Antibody Fv variants against ribonuclease P protein component 4

The target is ribonuclease P protein component 4 from Thermoprotei: MGFTRSKRILRDLVIQRIHILRDLSHEAIRRGDVELALVASSMIFRLSMRNSVRLPKEIKRGFCKKCRAPLIPGLTAMVRLRRKGSRKLRIVTCLLCWNIHRLELKQG

The starting Fv, numbered sequentially along each chain: VH: QVQLVQSGAEVKKPGSSVKVSCKASGGSFSFLGTHWVRQAPGQGLEWIGRIVPLIDNINYNQKFKGRATITADKSTSTAYMELSSLRSEDTAVYYCARPVVGRLVSLDYWGQGTLVTVSS VL: QIQLTQSPSSLSASVGDRVTITCSASSSVTYTYWYQQKPGKAPKAWIYYTSNLYSGVPSRFSGSGSGTDYTLTISSLQPEDFATYYCQQFYDYSLTFGGGTKVEIK

A model of the two together, with the target as the first chain:
């Protein structure tokens, strides 16, 4: 396949850019520049879709499913741990749009 | 520094509607939520709702759903709250308030309040 | 919707007294926020995230609590502290206030 090396190089570059944009979005929030943070998150998702590059779960879970804001505990997100019987839940609320994200924590 | 300046007092008849404005200066309007809170004479504070213009996100206290309409005009940095089908129980001072970055659910800045009186 | 019950609804105290105001939630909340309001004035932000004082709030004020039970304490009441205090919470699409506690001079 004449394009296999070129496609792998492109995907590596896209992944590198996604990490840079994630870091930019977090720094923008810390500076109070929410508009820049949302632009950066928008670019992350656009890059993933246009280049057919699957976002790692750790990056995808770092952004609000509804408004795409970066979820930073204590700044843009409120985090709770709730026990329901033997189950542990991590509840993350986006403080811009109030969307709630629930993750069941696994043992071991 | 954020300043919130509200429209003046109003006297309304039952069954009518009122639209209160809140103009923001000295801060970013589009991504900080503008909240509306009212206080009837001698009573406590009651949250009506909020708007975040940048993401077109609006949340209402269920008590006011169907009667309250919250909007914003980004070009003038002005939020509006309209309350319809007014009753005497809606007589109150209506406040706008907003947070700062880093404390997005606390109400750091408050407008001066707008007295709305509903009487026959 | 989470209900906040403040207690007492009013109290009378002398300058120098230790004053404690309670705020009880109908179900667990993460943080409370407190506001001071004087007659004819808009509320002022006073305490955020349960225990952090806003700039300009005297160190005689403190907040504490977790789960459903939260308090605001004034260690040595001063003349300028006579006001009504409101707690507030946020959870699950709801922002609600307590009924207020009026602190009056004895």
């Amino acid at each position: 396949m004449g394009f296999t090396r070129s496609k792998r190089i492109l995907r590596d570059l896209v992944i590198q850019r996604i990490h840079i944009l994630r870091d930019l979005s977090h720094e923008a929030i810390r500076r109070g520049d929410v508009e820049l943070a949302l632009v950066a998150s928008s670019m992350i998702f656009r890059l993933s879709m246009r280049n057919s590059v699957r976002l790692p779960k750790e990056i995808k879970r770092g952004f609000c499913k509804k408004c795409r804001a970066p979820l930073i505990p204590g700044l843009t997100a409120m985090v709770r741990l709730r026990r329901k019987g033997s189950r542990k839940l991590r509840i993350v609320t986006c403080l811009l749009c109030w969307n709630i994200h629930r993750l069941e924590l696994k043992q071991g | 520094q954020v300043q919130l300046v509200q429209s003046g007092a109003e006297v309304k008849k039952p069954g009518s509607s009122v639209k209160v404005s809140c103009k923001a200066s000295g801060g970013s309007f589009s991504f900080l939520g503008t909240h509306w809170v009212r206080q009837a004479p001698g009573q406590g504070l009651e949250w009506i709702g909020r708007i975040v213009p940048l993401i077109d996100n609006i949340n209402y206290n269920q008590k006011f759903k169907g009667r309250a309409t919250i909007t914003a005009d980004k070009s003038t940095s002005t939020a509006y709250m309209e309350l319809s089908s007014l009753r005497s129980e809606d007589t109150a001072v209506y406040y706008c308030a907003r947070p700062v970055v880093g404390r997005l659910v606390s109400l750091d800045y408050w407008g001066q309040g707008t007295l709305v009186t509903v009487s026959s | 919707q989470i209900q906040l019950t403040q207690s007492p609804s009013s109290l009378s105290a002398s300058v120098g007294d230790r004053v404690t105001i309670t705020c009880s939630a109908s179900s667990s909340v993460t943080y409370t926020y407190w506001y001071q309001q004087k007659p004819g004035k808009a509320p002022k932000a006073w305490i955020y995230y349960t225990s952090n004082l806003y700039s300009g709030v005297p160190s005689r004020f403190s907040g504490s609590g977790s789960g459903t039970d939260y308090t605001l304490t004034i260690s040595s009441l001063q003349p300028e502290d006579f006001a009504t205090y409101y707690c507030q919470q946020f959870y699950d699409y709801s922002l609600t206030f307590g009924g207020g506690t009026k602190v009056e001079i004895k």

All structures and binding outcomes here are computed predictions, not measurements.

1. The predicted affinity conferred by light Y91G exceeds that of the starting design. In CDR-L3, the tyrosine lies against target R80 and hydrogen-bonds to it, whereas glycine has no lasting contact with the target. Losing these interactions does not explain the gain, though glycine may let the loop settle more comfortably. This variant becomes the incumbent.

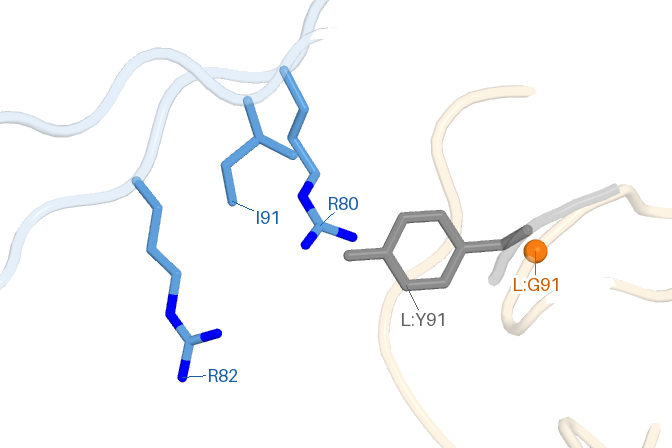
Light Y91G, with the old side chain in gray, the new residue in orange and target R80, R82 and I91 in blue. Throughout, dashed lines are the polar contacts of just the one model drawn; a bond that most other predictions lack is treated as absent in the text.

2. Set against the incumbent, the light L95R variant is predicted to bind far more weakly. The CDR-L3 leucine rests on target W98, and with arginine there the binder cannot be placed reliably, so the new contacts are unknown. A long, charged side chain is probably hard to accommodate where a nonpolar one meets the indole ring. Leucine stays.

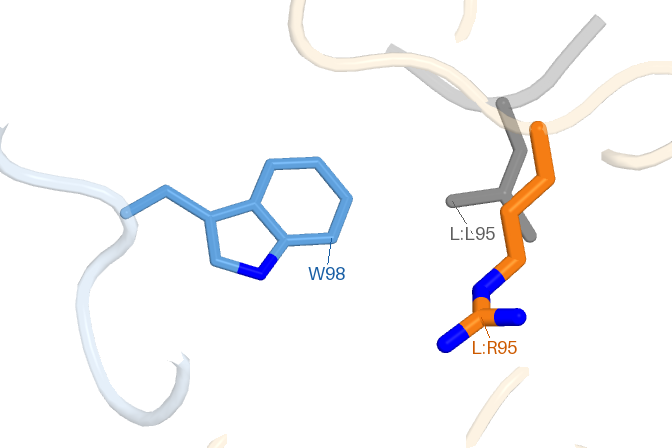
Light L95R, shown with target W98.

3. For light T30D, the model expects binding to hold. This CDR-L1 position gives up its contact with target M78 to lie against target R80 and form a salt bridge with it. The new charge pair may only just repay the cost of taking water away from both partners. The incumbent keeps threonine.

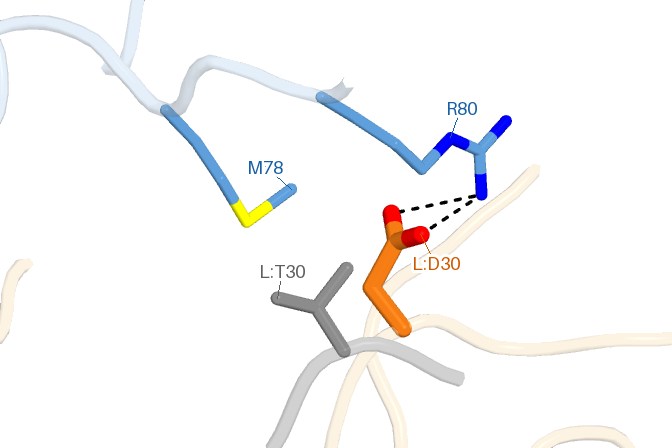
Light T30D, shown with target M78 and R80.

4. Introducing light Y93R into the binder raises its predicted affinity for the target. In the incumbent, this CDR-L3 tyrosine leans on target I100. Arginine keeps that contact, lies along target W98 and hydrogen-bonds to its backbone. A flexible side chain may fit this stretch of strand better than a rigid ring does, although the share owed to the hydrogen bond is unclear. The mutation is carried forward.

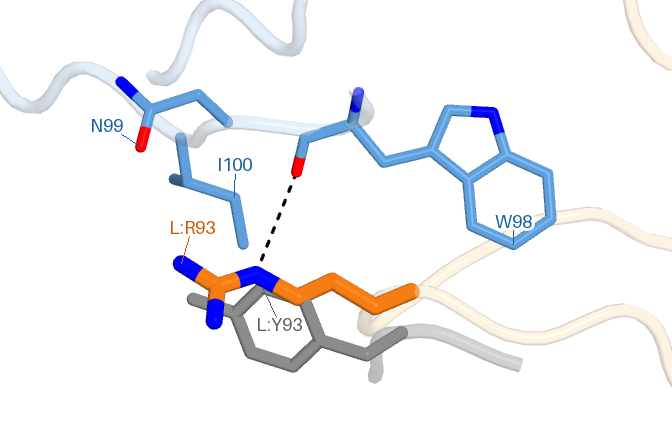
Light Y93R, shown with target W98, N99 and I100.

5. Under heavy I55R and heavy V105L together, the interface is predicted to become much weaker. In CDR-H2, isoleucine covers target C67, L96 and C97, of which arginine retains only C67. In CDR-H3, position 105 moves from target W98 to target L95. The whole binder shifts: heavy F31 gains target L38 and heavy V52 gains target L96, but heavy H35 and W47 leave target W98, and heavy L54 leaves target E35. A charge on a nonpolar patch or extra bulk in CDR-H3 could be responsible, and the pair cannot separate them. Neither is kept.

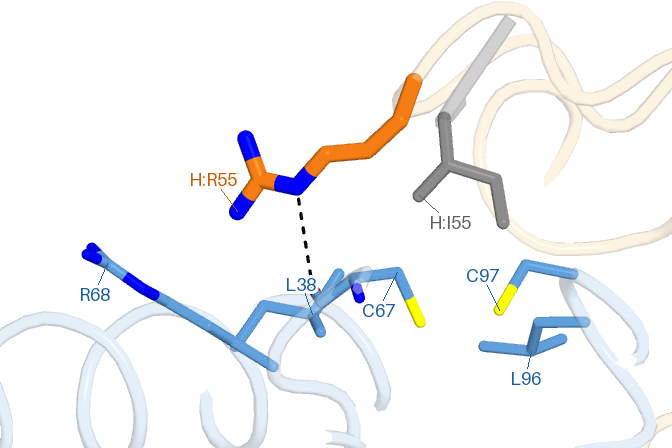
Heavy I55R, shown with target L38, C67, R68, L96 and C97.

6. The computed affinity conferred by heavy S30K about equals that of the incumbent. The CDR-H1 serine only grazes target E35, while lysine reaches it to make a salt bridge. Competition from water and the cost of fixing a mobile side chain may cancel the attraction. Serine stays.

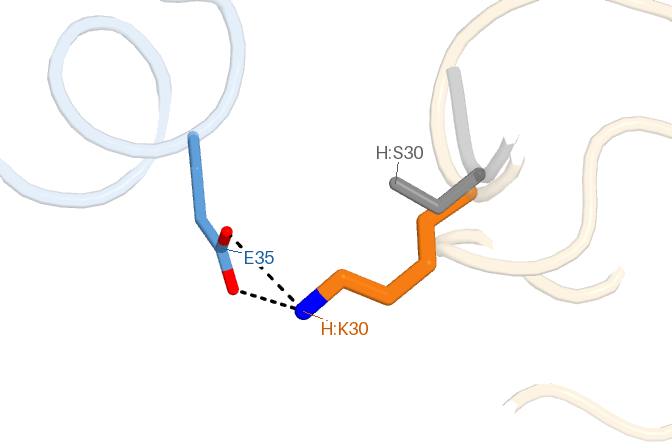
Heavy S30K, shown with target E35.

7. The light T30S variant is compared with the incumbent, and its predicted binding is essentially indistinguishable. Without threonine's methyl group, the packing against target M78 fades to a faint touch on target M78 and R80. Taken with the aspartate variant, this suggests that little depends on that packing. The incumbent is unchanged.

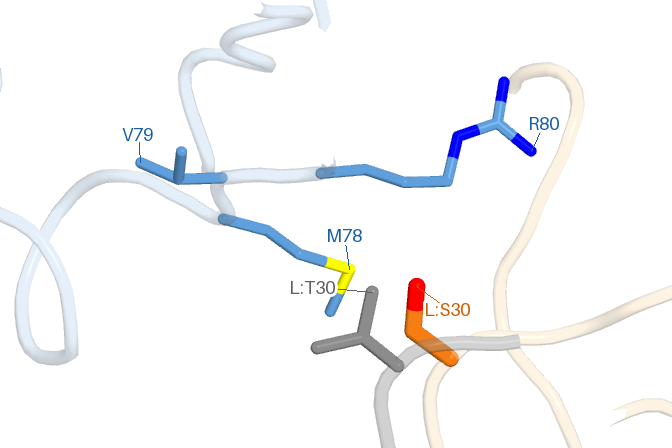
Light T30S, shown with target M78, V79 and R80.

8. For heavy G102P, binding is expected to stay about level. The CDR-H3 glycine skims target G74 and L75, and the proline ring sits more firmly on L75. The loop appears to tolerate a stiffer backbone, but the added nonpolar contact brings no evident benefit. Glycine is retained.

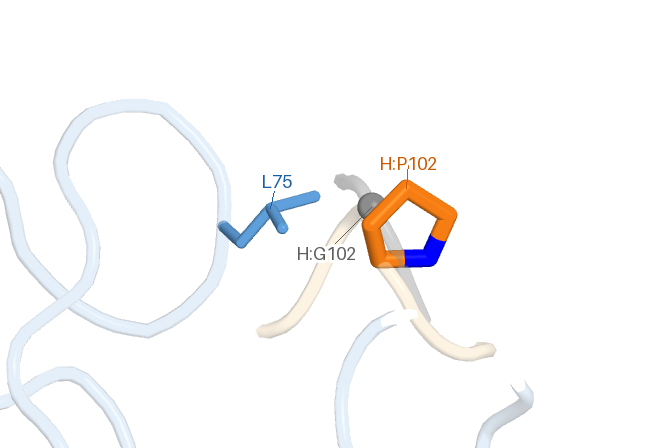
Heavy G102P, shown with target L75.

9. Introducing heavy H35N keeps the modelled affinity about where it is. The CDR-H1 histidine touches target W98, whereas asparagine makes no persistent contact. Elsewhere, heavy R50 gains a hydrogen bond to the backbone of target L95, and heavy L104 meets target L96. These adjustments may compensate for the missing ring. The mutation is not carried forward.

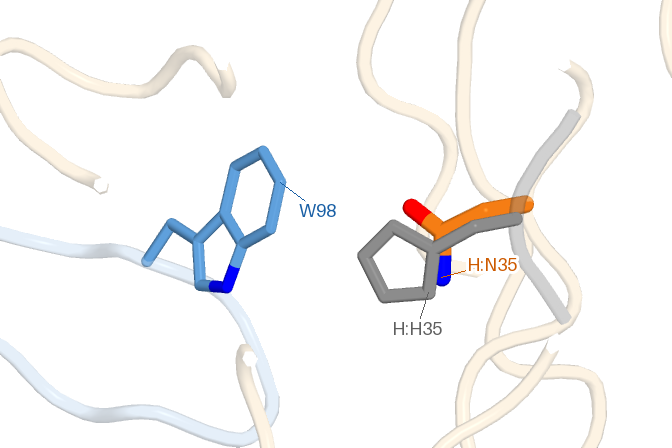
Heavy H35N, shown with target W98.

10. With heavy F31Y and heavy V52T, the interface is expected to weaken. The CDR-H1 tyrosine keeps phenylalanine's contact with target V34, adds target E35 and hydrogen-bonds to the backbone of target G32. In CDR-H2, threonine hydrogen-bonds to the backbone of target L96, a residue that valine only brushes. Meanwhile, light L95 loses target W98. The new polar bonds may not repay that loss and the burial of hydroxyl groups, but neither mutation can be blamed alone. Both are dropped.

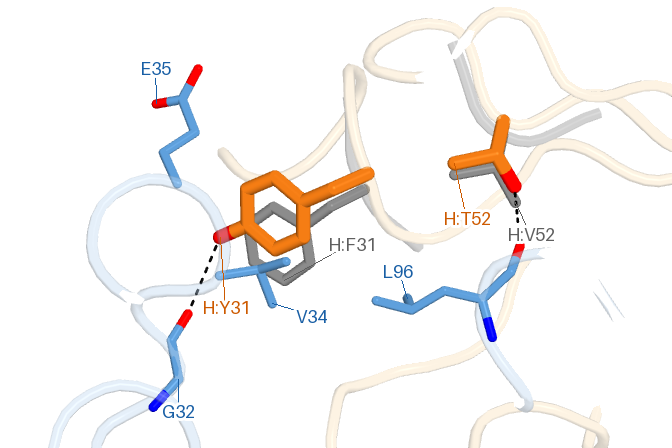
Heavy F31Y and heavy V52T, shown with target G32, V34, E35 and L96.

11. Light D92S confers a predicted affinity that roughly matches the incumbent's. Neither aspartate nor serine engages the target consistently from this CDR-L3 position, which is probably why removing the negative charge matters so little. Aspartate stays.

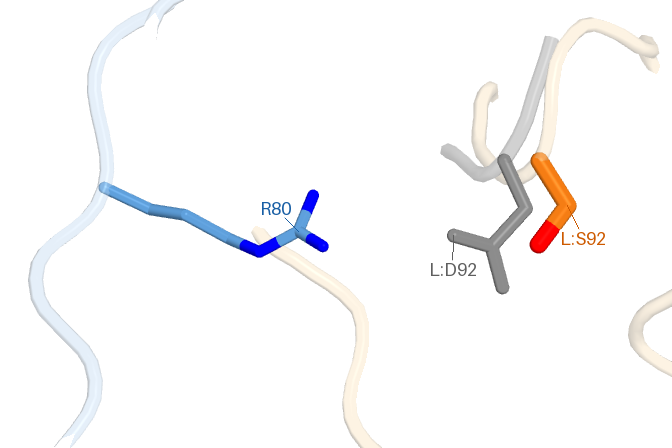
Light D92S, shown with target R80.

12. The heavy N57D variant is set against the incumbent, and its computed binding is inferior. Both side chains rest on target C97 from CDR-H2, and aspartate adds a salt bridge to target K66. The contacts alone do not account for the decline. One possibility is that partly burying a carboxylate beside the cysteine costs more than the charge pair returns. Asparagine is retained.

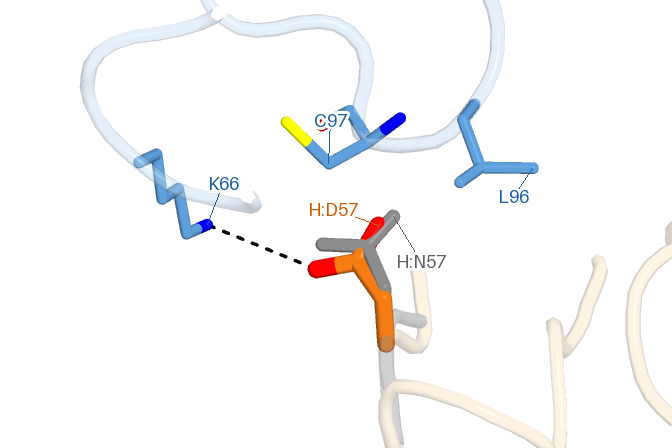
Heavy N57D, shown with target K66, L96 and C97.

13. For heavy V101L, the model expects binding to rise. Valine and leucine both sit against target G32 from CDR-H3, so no new partner explains the improvement. The longer nonpolar side chain may fill the space beside that glycine more closely. This variant becomes the incumbent.

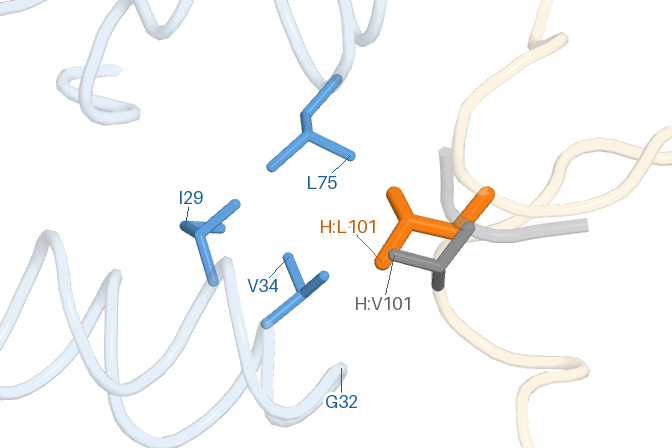
Heavy V101L, shown with target I29, G32, V34 and L75.

14. Introducing heavy F31S and heavy V105P together raises the predicted affinity. Serine preserves the contact with target V34 despite its smaller size. Proline gives up valine's contact with target W98 and only lightly meets target M78 and L95. Heavy L101 now reaches target I29 and L75, which suggests that less bulk in CDR-H1, a reshaped CDR-H3 or both help seat that leucine. The credit cannot be divided, and both mutations join the incumbent.

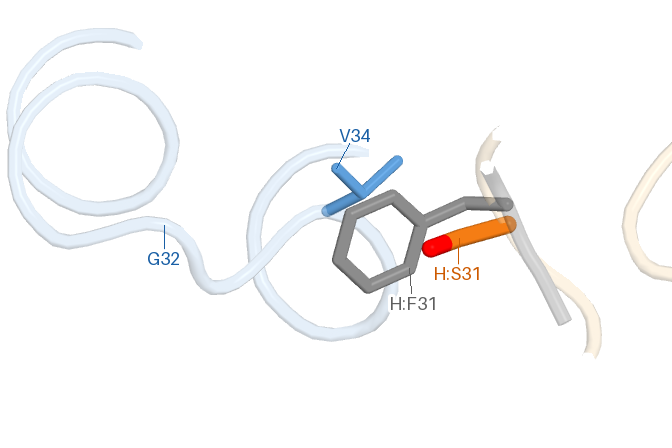
Heavy F31S, shown with target G32 and V34.

15. Under light R93I, the modelled interface becomes neither clearly stronger nor weaker. In the current incumbent, arginine simply lies against target W98, and isoleucine does the same. Aliphatic contact therefore seems sufficient here, with no apparent need for a positive charge or a side-chain hydrogen bond. Arginine stays.

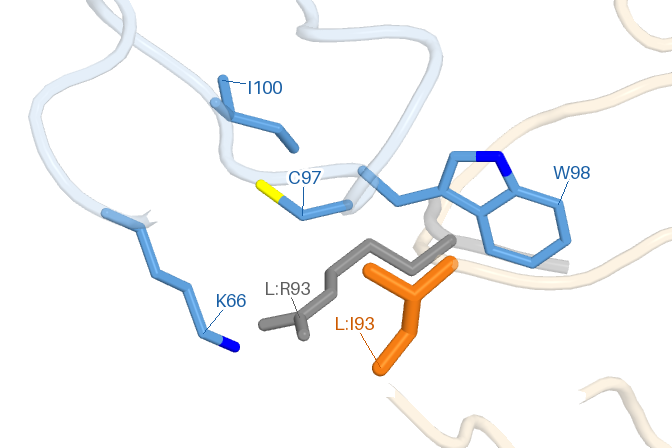
Light R93I, shown with target K66, C97, W98 and I100.

16. The expected affinity with heavy N57M is on a par with the incumbent's. Methionine keeps asparagine's contact with target C97 and extends along target K66, while light T30 picks up target R80. Since both neutral residues fare better than aspartate, this position may be more sensitive to negative charge than to shape. The mutation is not adopted.

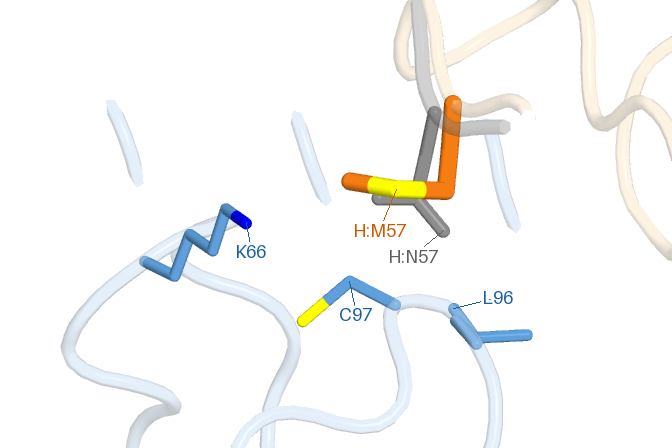
Heavy N57M, shown with target K66, L96 and C97.

17. Beside the incumbent, the heavy L104Q variant shows much the same predicted binding. Like the CDR-H3 leucine, glutamine rests on target L95, and it adds a hydrogen bond to the backbone of target L75. That bond may merely replace those the amide would make with water. Leucine is retained.

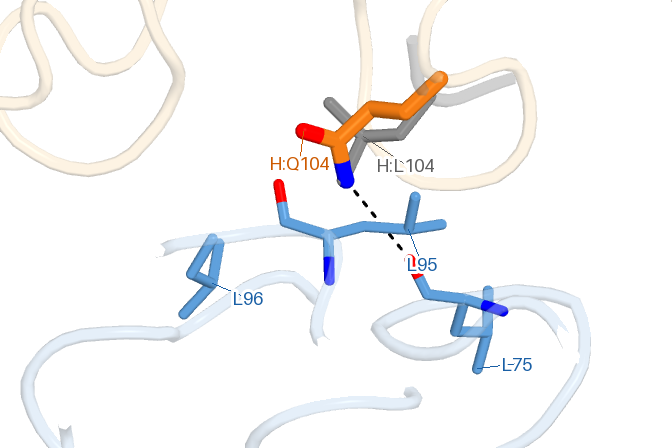
Heavy L104Q, shown with target L75, L95 and L96.

18. For heavy N59G, binding is predicted to hold. Removing this CDR-H2 side chain ends its contact with target W98, and glycine finds no stable partner. Heavy R50 gains a hydrogen bond to the backbone of target C97, which may offset the loss. The incumbent keeps asparagine.

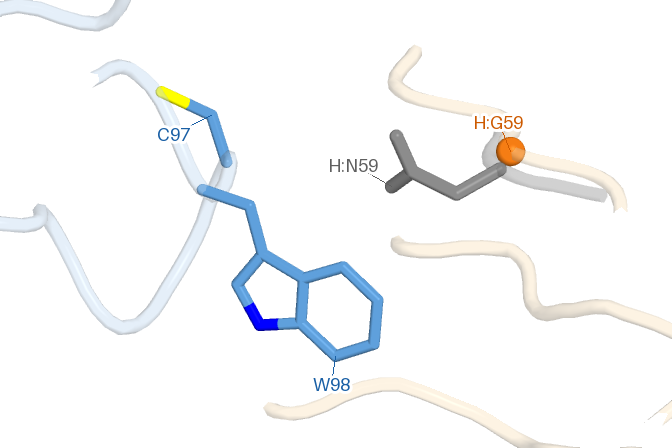
Heavy N59G, shown with target C97 and W98.

The best design overall is variant 14, which carries light Y91G and Y93R with heavy F31S, V101L and V105P. Its predicted binding is far better than that of the starting design, and its interface is modelled with confidence.

Its sequence is: VH: QVQLVQSGAEVKKPGSSVKVSCKASGGSFSSLGTHWVRQAPGQGLEWIGRIVPLIDNINYNQKFKGRATITADKSTSTAYMELSSLRSEDTAVYYCARPVLGRLPSLDYWGQGTLVTVSS VL: QIQLTQSPSSLSASVGDRVTITCSASSSVTYTYWYQQKPGKAPKAWIYYTSNLYSGVPSRFSGSGSGTDYTLTISSLQPEDFATYYCQQFGDRSLTFGGGTKVEIK

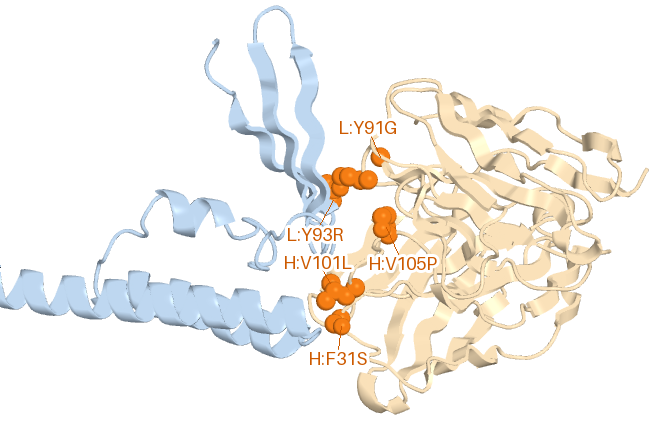
The whole final complex, with the target in pale blue, the binder in pale orange and the side chains that differ from the start as orange spheres.

The predictions favor a binder that encloses target W98 and covers the neighboring nonpolar surface. Heavy H35, W47, R50 and N59 and light F90, R93 and L95 surround that tryptophan. Light F90 also spans target M78, T93 and L95, and heavy R50 hydrogen-bonds to the backbone of target L96, though neither is tested by mutation. Leucine is strongly preferred to arginine at light 95. At light 93, arginine improves on tyrosine, and isoleucine serves about as well as arginine. Heavy 35 and 59 each tolerate a smaller residue.

Beyond the tryptophan, the predictions favor nonpolar side chains: isoleucine at heavy 55 over target C67, L96 and C97, and leucine at heavy 101 against target I29 and L75. They also favor glycine over tyrosine at light 91, serine at heavy 31 paired with proline at heavy 105, and a neutral residue at heavy 57.

The changes to avoid are arginine at light 95, aspartate at heavy 57, and the heavy-chain pairs I55R with V105L and F31Y with V52T. Added salt bridges to target R80, E35 or K66 bring no predicted gain, and an extra hydrogen bond is no guarantee of one. Close nonpolar fit, with target W98 kept covered, appears to matter more.